Redesigning a minibinder for a Marivirga lumbricoides sorting-domain protein

The target is the secretion system C-terminal sorting domain-containing protein from Marivirga lumbricoides.

Target sequence: MNKKCFFIPLVFFFILLSCKEEEVTQDIEAILSEIKVYPNPATEVIYFKLENRLEEAISFEIIDVSGKTELSGQVSFKNSEEQSIEIGHLKGGLYLIYFKLDNAETVKQIIKDDL

Starting minibinder: SEEEEAERLYRRARRVARRLYREGRGREETANALRFLESLPRNRPGVRRRGKALRPIMILLRKLQ

This is the structural model for those sequences.
């Protein structure tokens, strides 16, 4: 492991790190970062908007300040640029919305108003 | 241990958020991240939840860099 194997892991590590991070994660992650979430603050409904017509469904979690996932699901923008999520049942406060597709991830913030 | 990992990630997230706040980068978003970190339960069986919530917070903070 020390002498001959040492060179092989280093070269392989550089190549994988360079190619994988730039080619796969950046493209999908850039698309996910374009998701718009509104209104903010929100009361009854939030909308996710993405102009890019991805074929794949995007997973989401809505996470409260205690770290609890209050709501989760999937949304698709294949046939529509906008999807609605009912949140009227959530307590007022600050939430994170965690979006995932493949190895790509992005996070948005919203404030839920009480009525 | 899992608790030790979550505690290390928590301290790291807090340091990053405070640095970004001092630098004025995404001031509202970094203030919200600090609010999240401060609000995570400390005295409850929520160490695993705090660990679960740390990754989205770190993703948020990374985007502000």

Every structure and binding outcome here comes from computation, and none has been measured.

We begin with P41L+R55K. The binder's Pro41, in helix 2, rests on the target's loop residue Ser66, while Arg55, in helix 3, forms a salt bridge with the target's Glu105. With both changes introduced, the predicted affinity falls steeply from that of the starting design. The mutant has no reliable bound arrangement to inspect. Lysine keeps the charge but has less reach than arginine, and leucine lacks proline's rigidity, so either could be responsible.

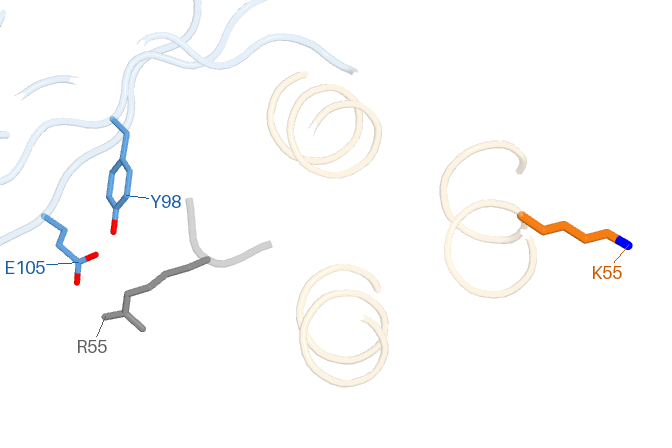
R55K near the target's Tyr98 and Glu105, overlaid on the earlier pose, with the old side chain gray, the new one orange and target residues blue. Dashes in these pictures mark polar contacts in a single prediction; the text follows the consensus of the predictions, so the two can differ.

N32Q alters a helix 2 asparagine that touches the target's Leu94 and Gln109 and hydrogen-bonds to the latter. After this change, the binder is predicted to bind much more loosely, and its position on the target becomes uncertain. Glutamine offers the same amide one carbon farther out, which suggests that the group's placement matters as well as its chemistry.

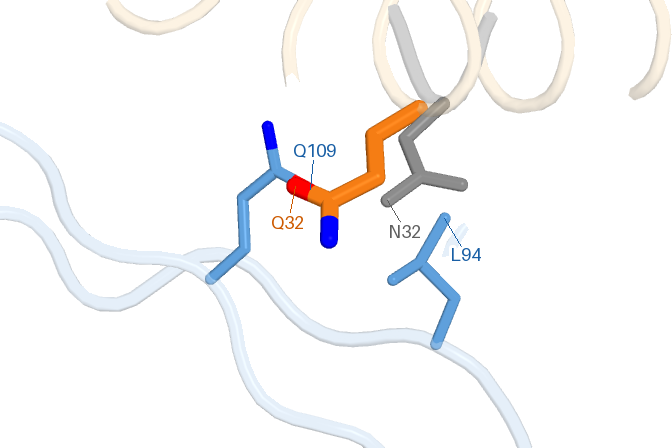
N32Q beside the target's Leu94 and Gln109, overlaid on the earlier pose.

F36Y adds a hydroxyl to a helix 2 ring that lies against the target's Asp64, Val65, Leu94, Tyr95 and Leu96. Predicted affinity decreases sharply relative to the current lead, still the starting design. No dependable complex emerges. In this largely hydrophobic patch, the hydroxyl may crowd its neighbours or give up water without finding a hydrogen-bond partner.

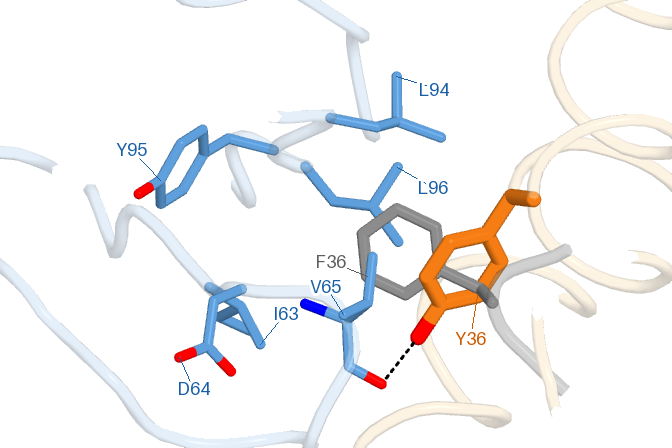
F36Y among target residues including Val65, Leu94 and Leu96.

N32S+F36Y pairs that tyrosine with a serine in place of the asparagine that meets the target's Leu94 and Gln109. If the binder is given both, it is expected to bind far worse. Again it has no well-defined placement. Since F36Y alone does the same, we learn only that serine does not rescue it.

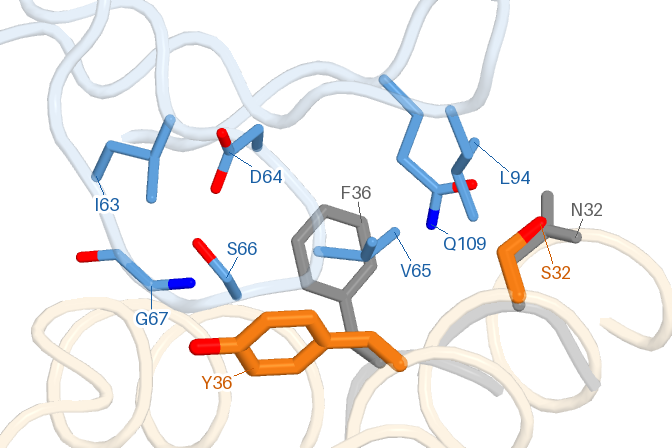
N32S+F36Y near the target's Val65, Leu94 and Gln109, overlaid on the earlier pose.

I59K puts a charge in helix 3, where isoleucine sits against the target's Tyr98, Glu105, Thr106 and Val107. One would expect this mutant to bind much more weakly than the current lead. Its contacts cannot be read with confidence. Although Glu105 offers an opposite charge, the site probably depends on a compact, nonpolar side chain fitting between Tyr98 and Val107.

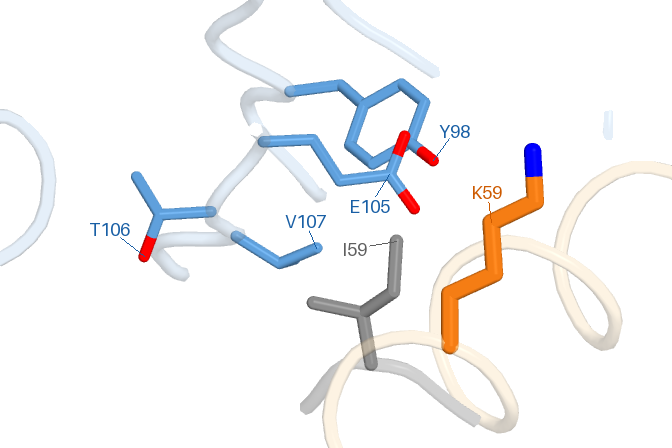
I59K with the target's Tyr98, Glu105, Thr106 and Val107.

I59A keeps the same position nonpolar but trims the side chain facing those four residues to a methyl group. With alanine introduced, the modelled affinity drops a long way, and no convincing docked structure remains. Avoiding charge is apparently not enough: the side chain must also fill the space.

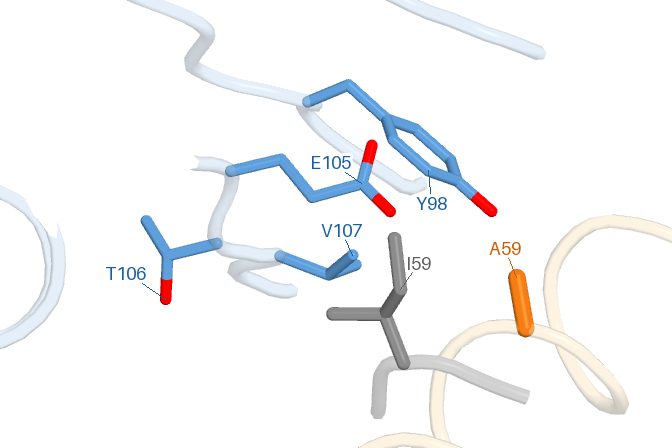
I59A facing the target's Tyr98, Glu105, Thr106 and Val107.

N32G+A53F removes the side chain that bonds to the target's Gln109 and enlarges a helix 3 alanine that only grazes the target's Gly67. After these changes, the binder is predicted to bind far more loosely, with no settled orientation. Glycine loses the amide and tends to destabilize helices, while phenylalanine may not fit so near the target's loop. We cannot separate the two effects.

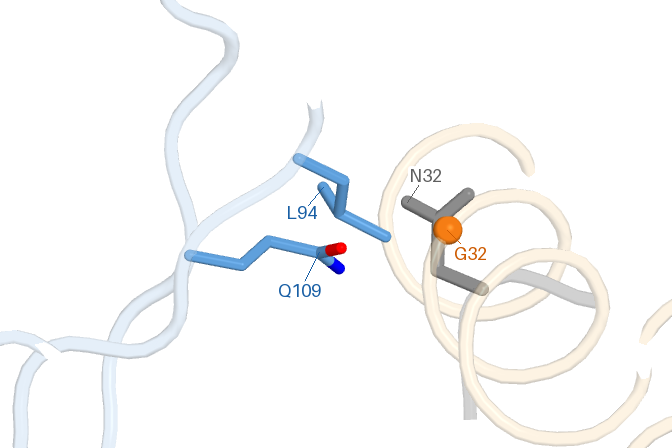
N32G beside the target's Leu94 and Gln109.

R55S changes, by itself, the arginine that pairs with the target's Glu105. Computed affinity decreases greatly against the current lead, and the binding geometry is unresolved. Serine has neither the charge nor the length to replace arginine, so the loss of one or both is a plausible cause.

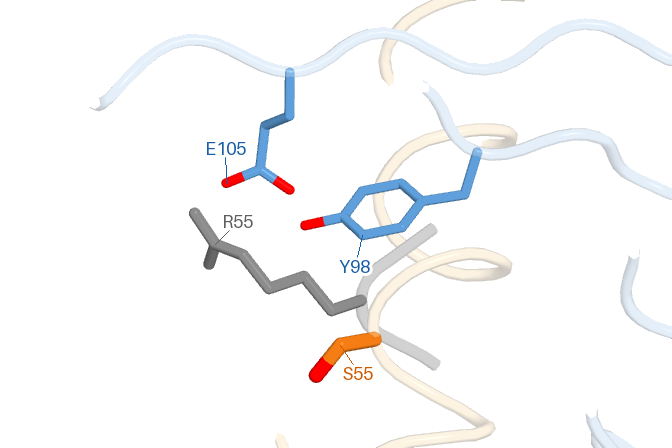
R55S near the target's Tyr98 and Glu105.

K63Q changes a lysine near the end of helix 3 that leans on the target's Thr106. Given this glutamine, the binder is predicted to bind better. Gln63 hydrogen-bonds to Thr106 and to the backbone of the target's Val107, and elsewhere the backbone of the binder's Glu29 gains a hydrogen bond to the target's Gln109. An amide can both donate and accept hydrogen bonds, which probably suits this strand better than lysine's donor-only tip. The K63Q mutant becomes the current lead.

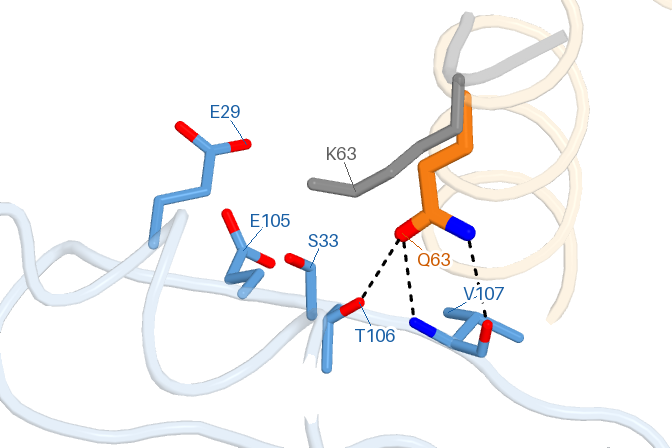
K63Q alongside the target's Glu105, Thr106 and Val107.

R49D reverses the charge of a helix 3 residue lying against the target's Lys68. One would expect this mutant to bind more weakly than the current lead. Asp49 makes no lasting contact with the target. An acid near a lysine looks attractive on paper, but aspartate seems too short to reach the loop that arginine's long chain touches.

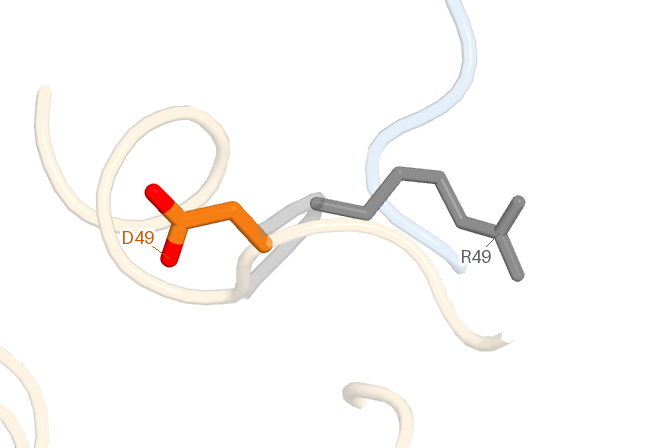
R49D, with the old binder overlaid on the new pose and no target residue close enough to draw.

P56F replaces a helix 3 proline that contacts the target's Ile63 and Tyr98. With phenylalanine introduced, the predicted affinity rises. The ring keeps both partners, while the binder's Pro45 now meets the target's Ser66 and its Ile57 meets Leu96. A larger nonpolar surface probably suits this patch, and removing proline may also regularize the helix.

Some contacts go: the binder's Asn32 no longer packs against the target's Gln109, Phe36 leaves Tyr95, and Arg55 loses its salt bridge to Glu105. That bridge therefore seems dispensable in this setting, and may not fully explain the R55S result. P56F joins K63Q in the current lead.

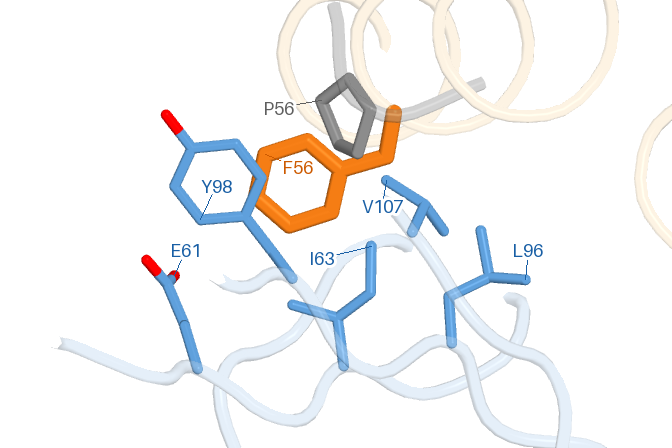
P56F with the target's Glu61, Ile63, Leu96, Tyr98 and Val107.

A53L enlarges the alanine that now lightly brushes the target's Ile63, Gly67 and Leu96. After this change, the binder is expected to bind much more loosely, and no trustworthy complex forms. Light contact need not mean spare room. Leucine may prop the two proteins apart, as phenylalanine could have done in N32G+A53F.

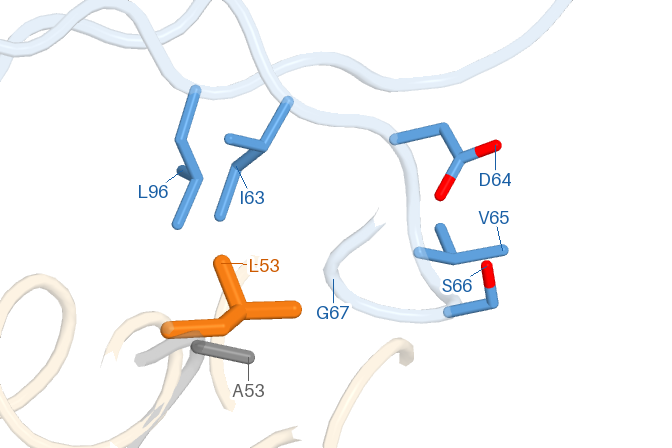
A53L near the target's Ile63, Gly67 and Leu96, overlaid on the earlier pose.

I59N offers a polar side chain of similar size to the isoleucine on the target's Tyr98, Glu105, Thr106 and Val107. Predicted affinity falls far below that of the current lead, with the binder's placement left in doubt. Together with lysine and alanine, this result suggests that the site needs both bulk and hydrophobicity.

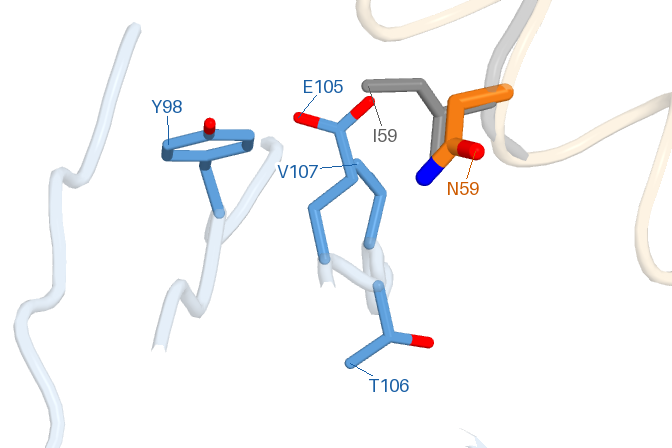
I59N with the target's Tyr98, Glu105, Thr106 and Val107, overlaid on the earlier pose.

N32R+L40A changes two helix 2 residues: Asn32, now touching only the target's Leu94, and Leu40, which rests on the target's Ser66. With this pair, the binder is predicted to bind far worse, and there are no reliable new contacts to examine. Arginine may be too long for its site, and alanine may leave the loop uncovered, but neither is tested alone.

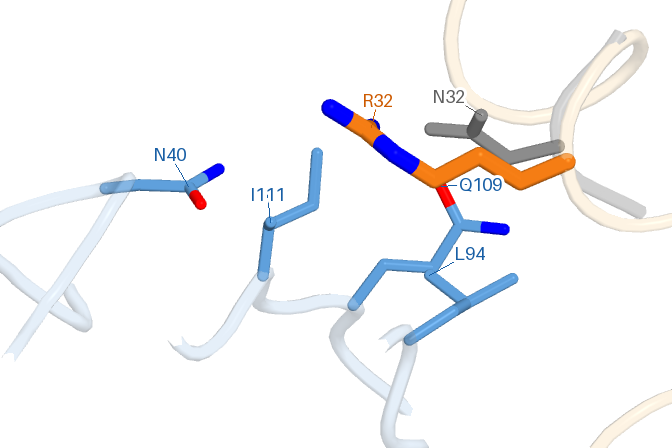
N32R near the target's Leu94, Gln109 and Ile111, overlaid on the earlier pose.

E29A shortens a helix 2 glutamate that lies against the target's Gln109 and hydrogen-bonds to it through the binder's backbone. One would expect the mutant to bind much more weakly than the current lead. No clear binding mode is found. Alanine could still make the backbone bond, so lost side-chain packing may matter, though the contacts do not readily explain so large an effect.

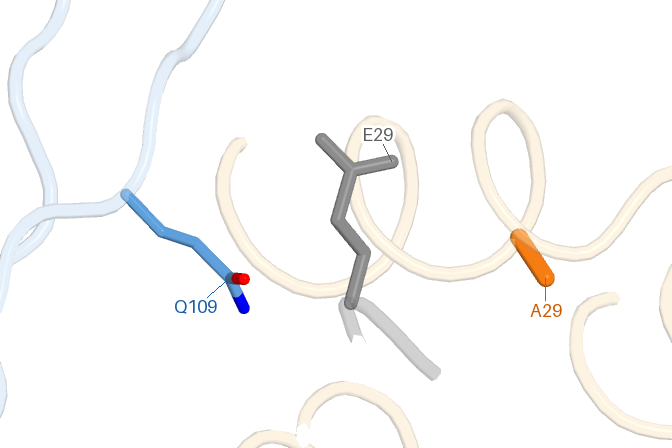
E29A beside the target's Gln109, overlaid on the earlier pose.

P45L+R49P changes a binder loop proline touching the target's Ser66 and the arginine lying along the target's Gly67 and Lys68. With both introduced, the modelled affinity falls. Leu45 only skims Ser66, Pro49 only skims Ser66 and Gly67, and the binder's Asn43 loses its contact with Ser66. The binder appears to loosen its hold on this loop. A shorter residue at 49 echoes R49D, although either change could contribute.

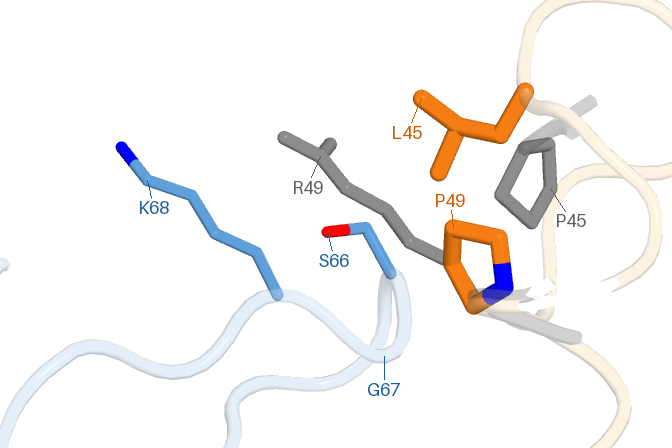
P45L+R49P along the target's Ser66, Gly67 and Lys68.

S39L+L60F changes a helix 2 serine against the target's Val65 and a helix 3 leucine against the target's Val107 and Gln109. After these changes, the binder is predicted to bind far more tightly. Both new side chains keep the same partners, while the binder's Pro45 loses its contact with the target's Ser66. Larger nonpolar groups probably cover the two valines more fully, but we cannot divide the credit between them. Both are kept.

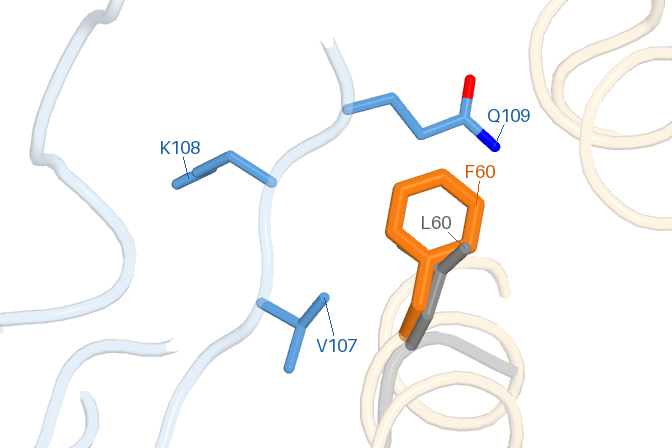
L60F against the target's Val107, Lys108 and Gln109.

The best design overall is therefore S39L+P56F+L60F+K63Q, predicted to bind far better than the starting design. Its modelled interface is well defined, and it again includes the Arg55 salt bridge and the Asn32 hydrogen bond.

Final minibinder: SEEEEAERLYRRARRVARRLYREGRGREETANALRFLELLPRNRPGVRRRGKALRFIMIFLRQLQ

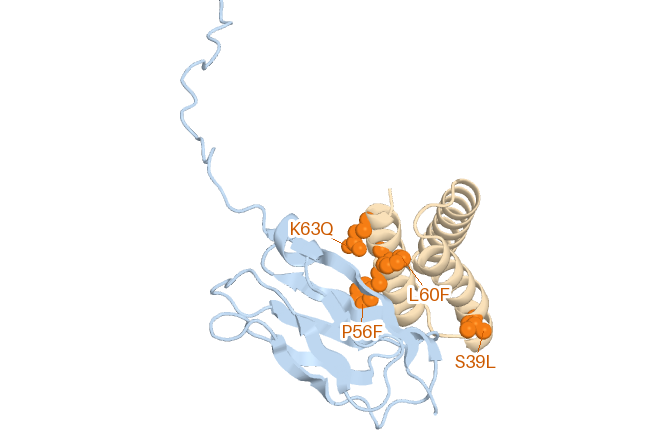
The whole final complex, with the target pale blue, the binder pale orange and the side chains that differ from the start as orange spheres.

For this target, the predictions favor a closely fitted hydrophobic centre. The binder's Phe36 covers the target's Val65, Leu94 and Leu96, Phe56 covers Ile63 and Tyr98, and Ile59 fits against Tyr98 and Val107, with Ile57 resting on Leu96. Leu39 on the target's Val65 and Phe60 on its Val107 are favored as a pair.

Around that centre, they favor polar side chains of suitable length: the binder's Glu29 and Asn32 at the target's Gln109, Gln63 at Thr106 and the Val107 backbone, Arg55 near Glu105, and Arg49 along Gly67 and Lys68. The binder's Lys52 also pairs with the target's Glu61 and bonds to Thr69, though it is never varied. On the binder, the predictions argue against a hydroxyl on the ring at 36, bulk at 53, a small, polar or charged residue at 59, a longer amide at 32, and short replacements at 29, 49 or 55.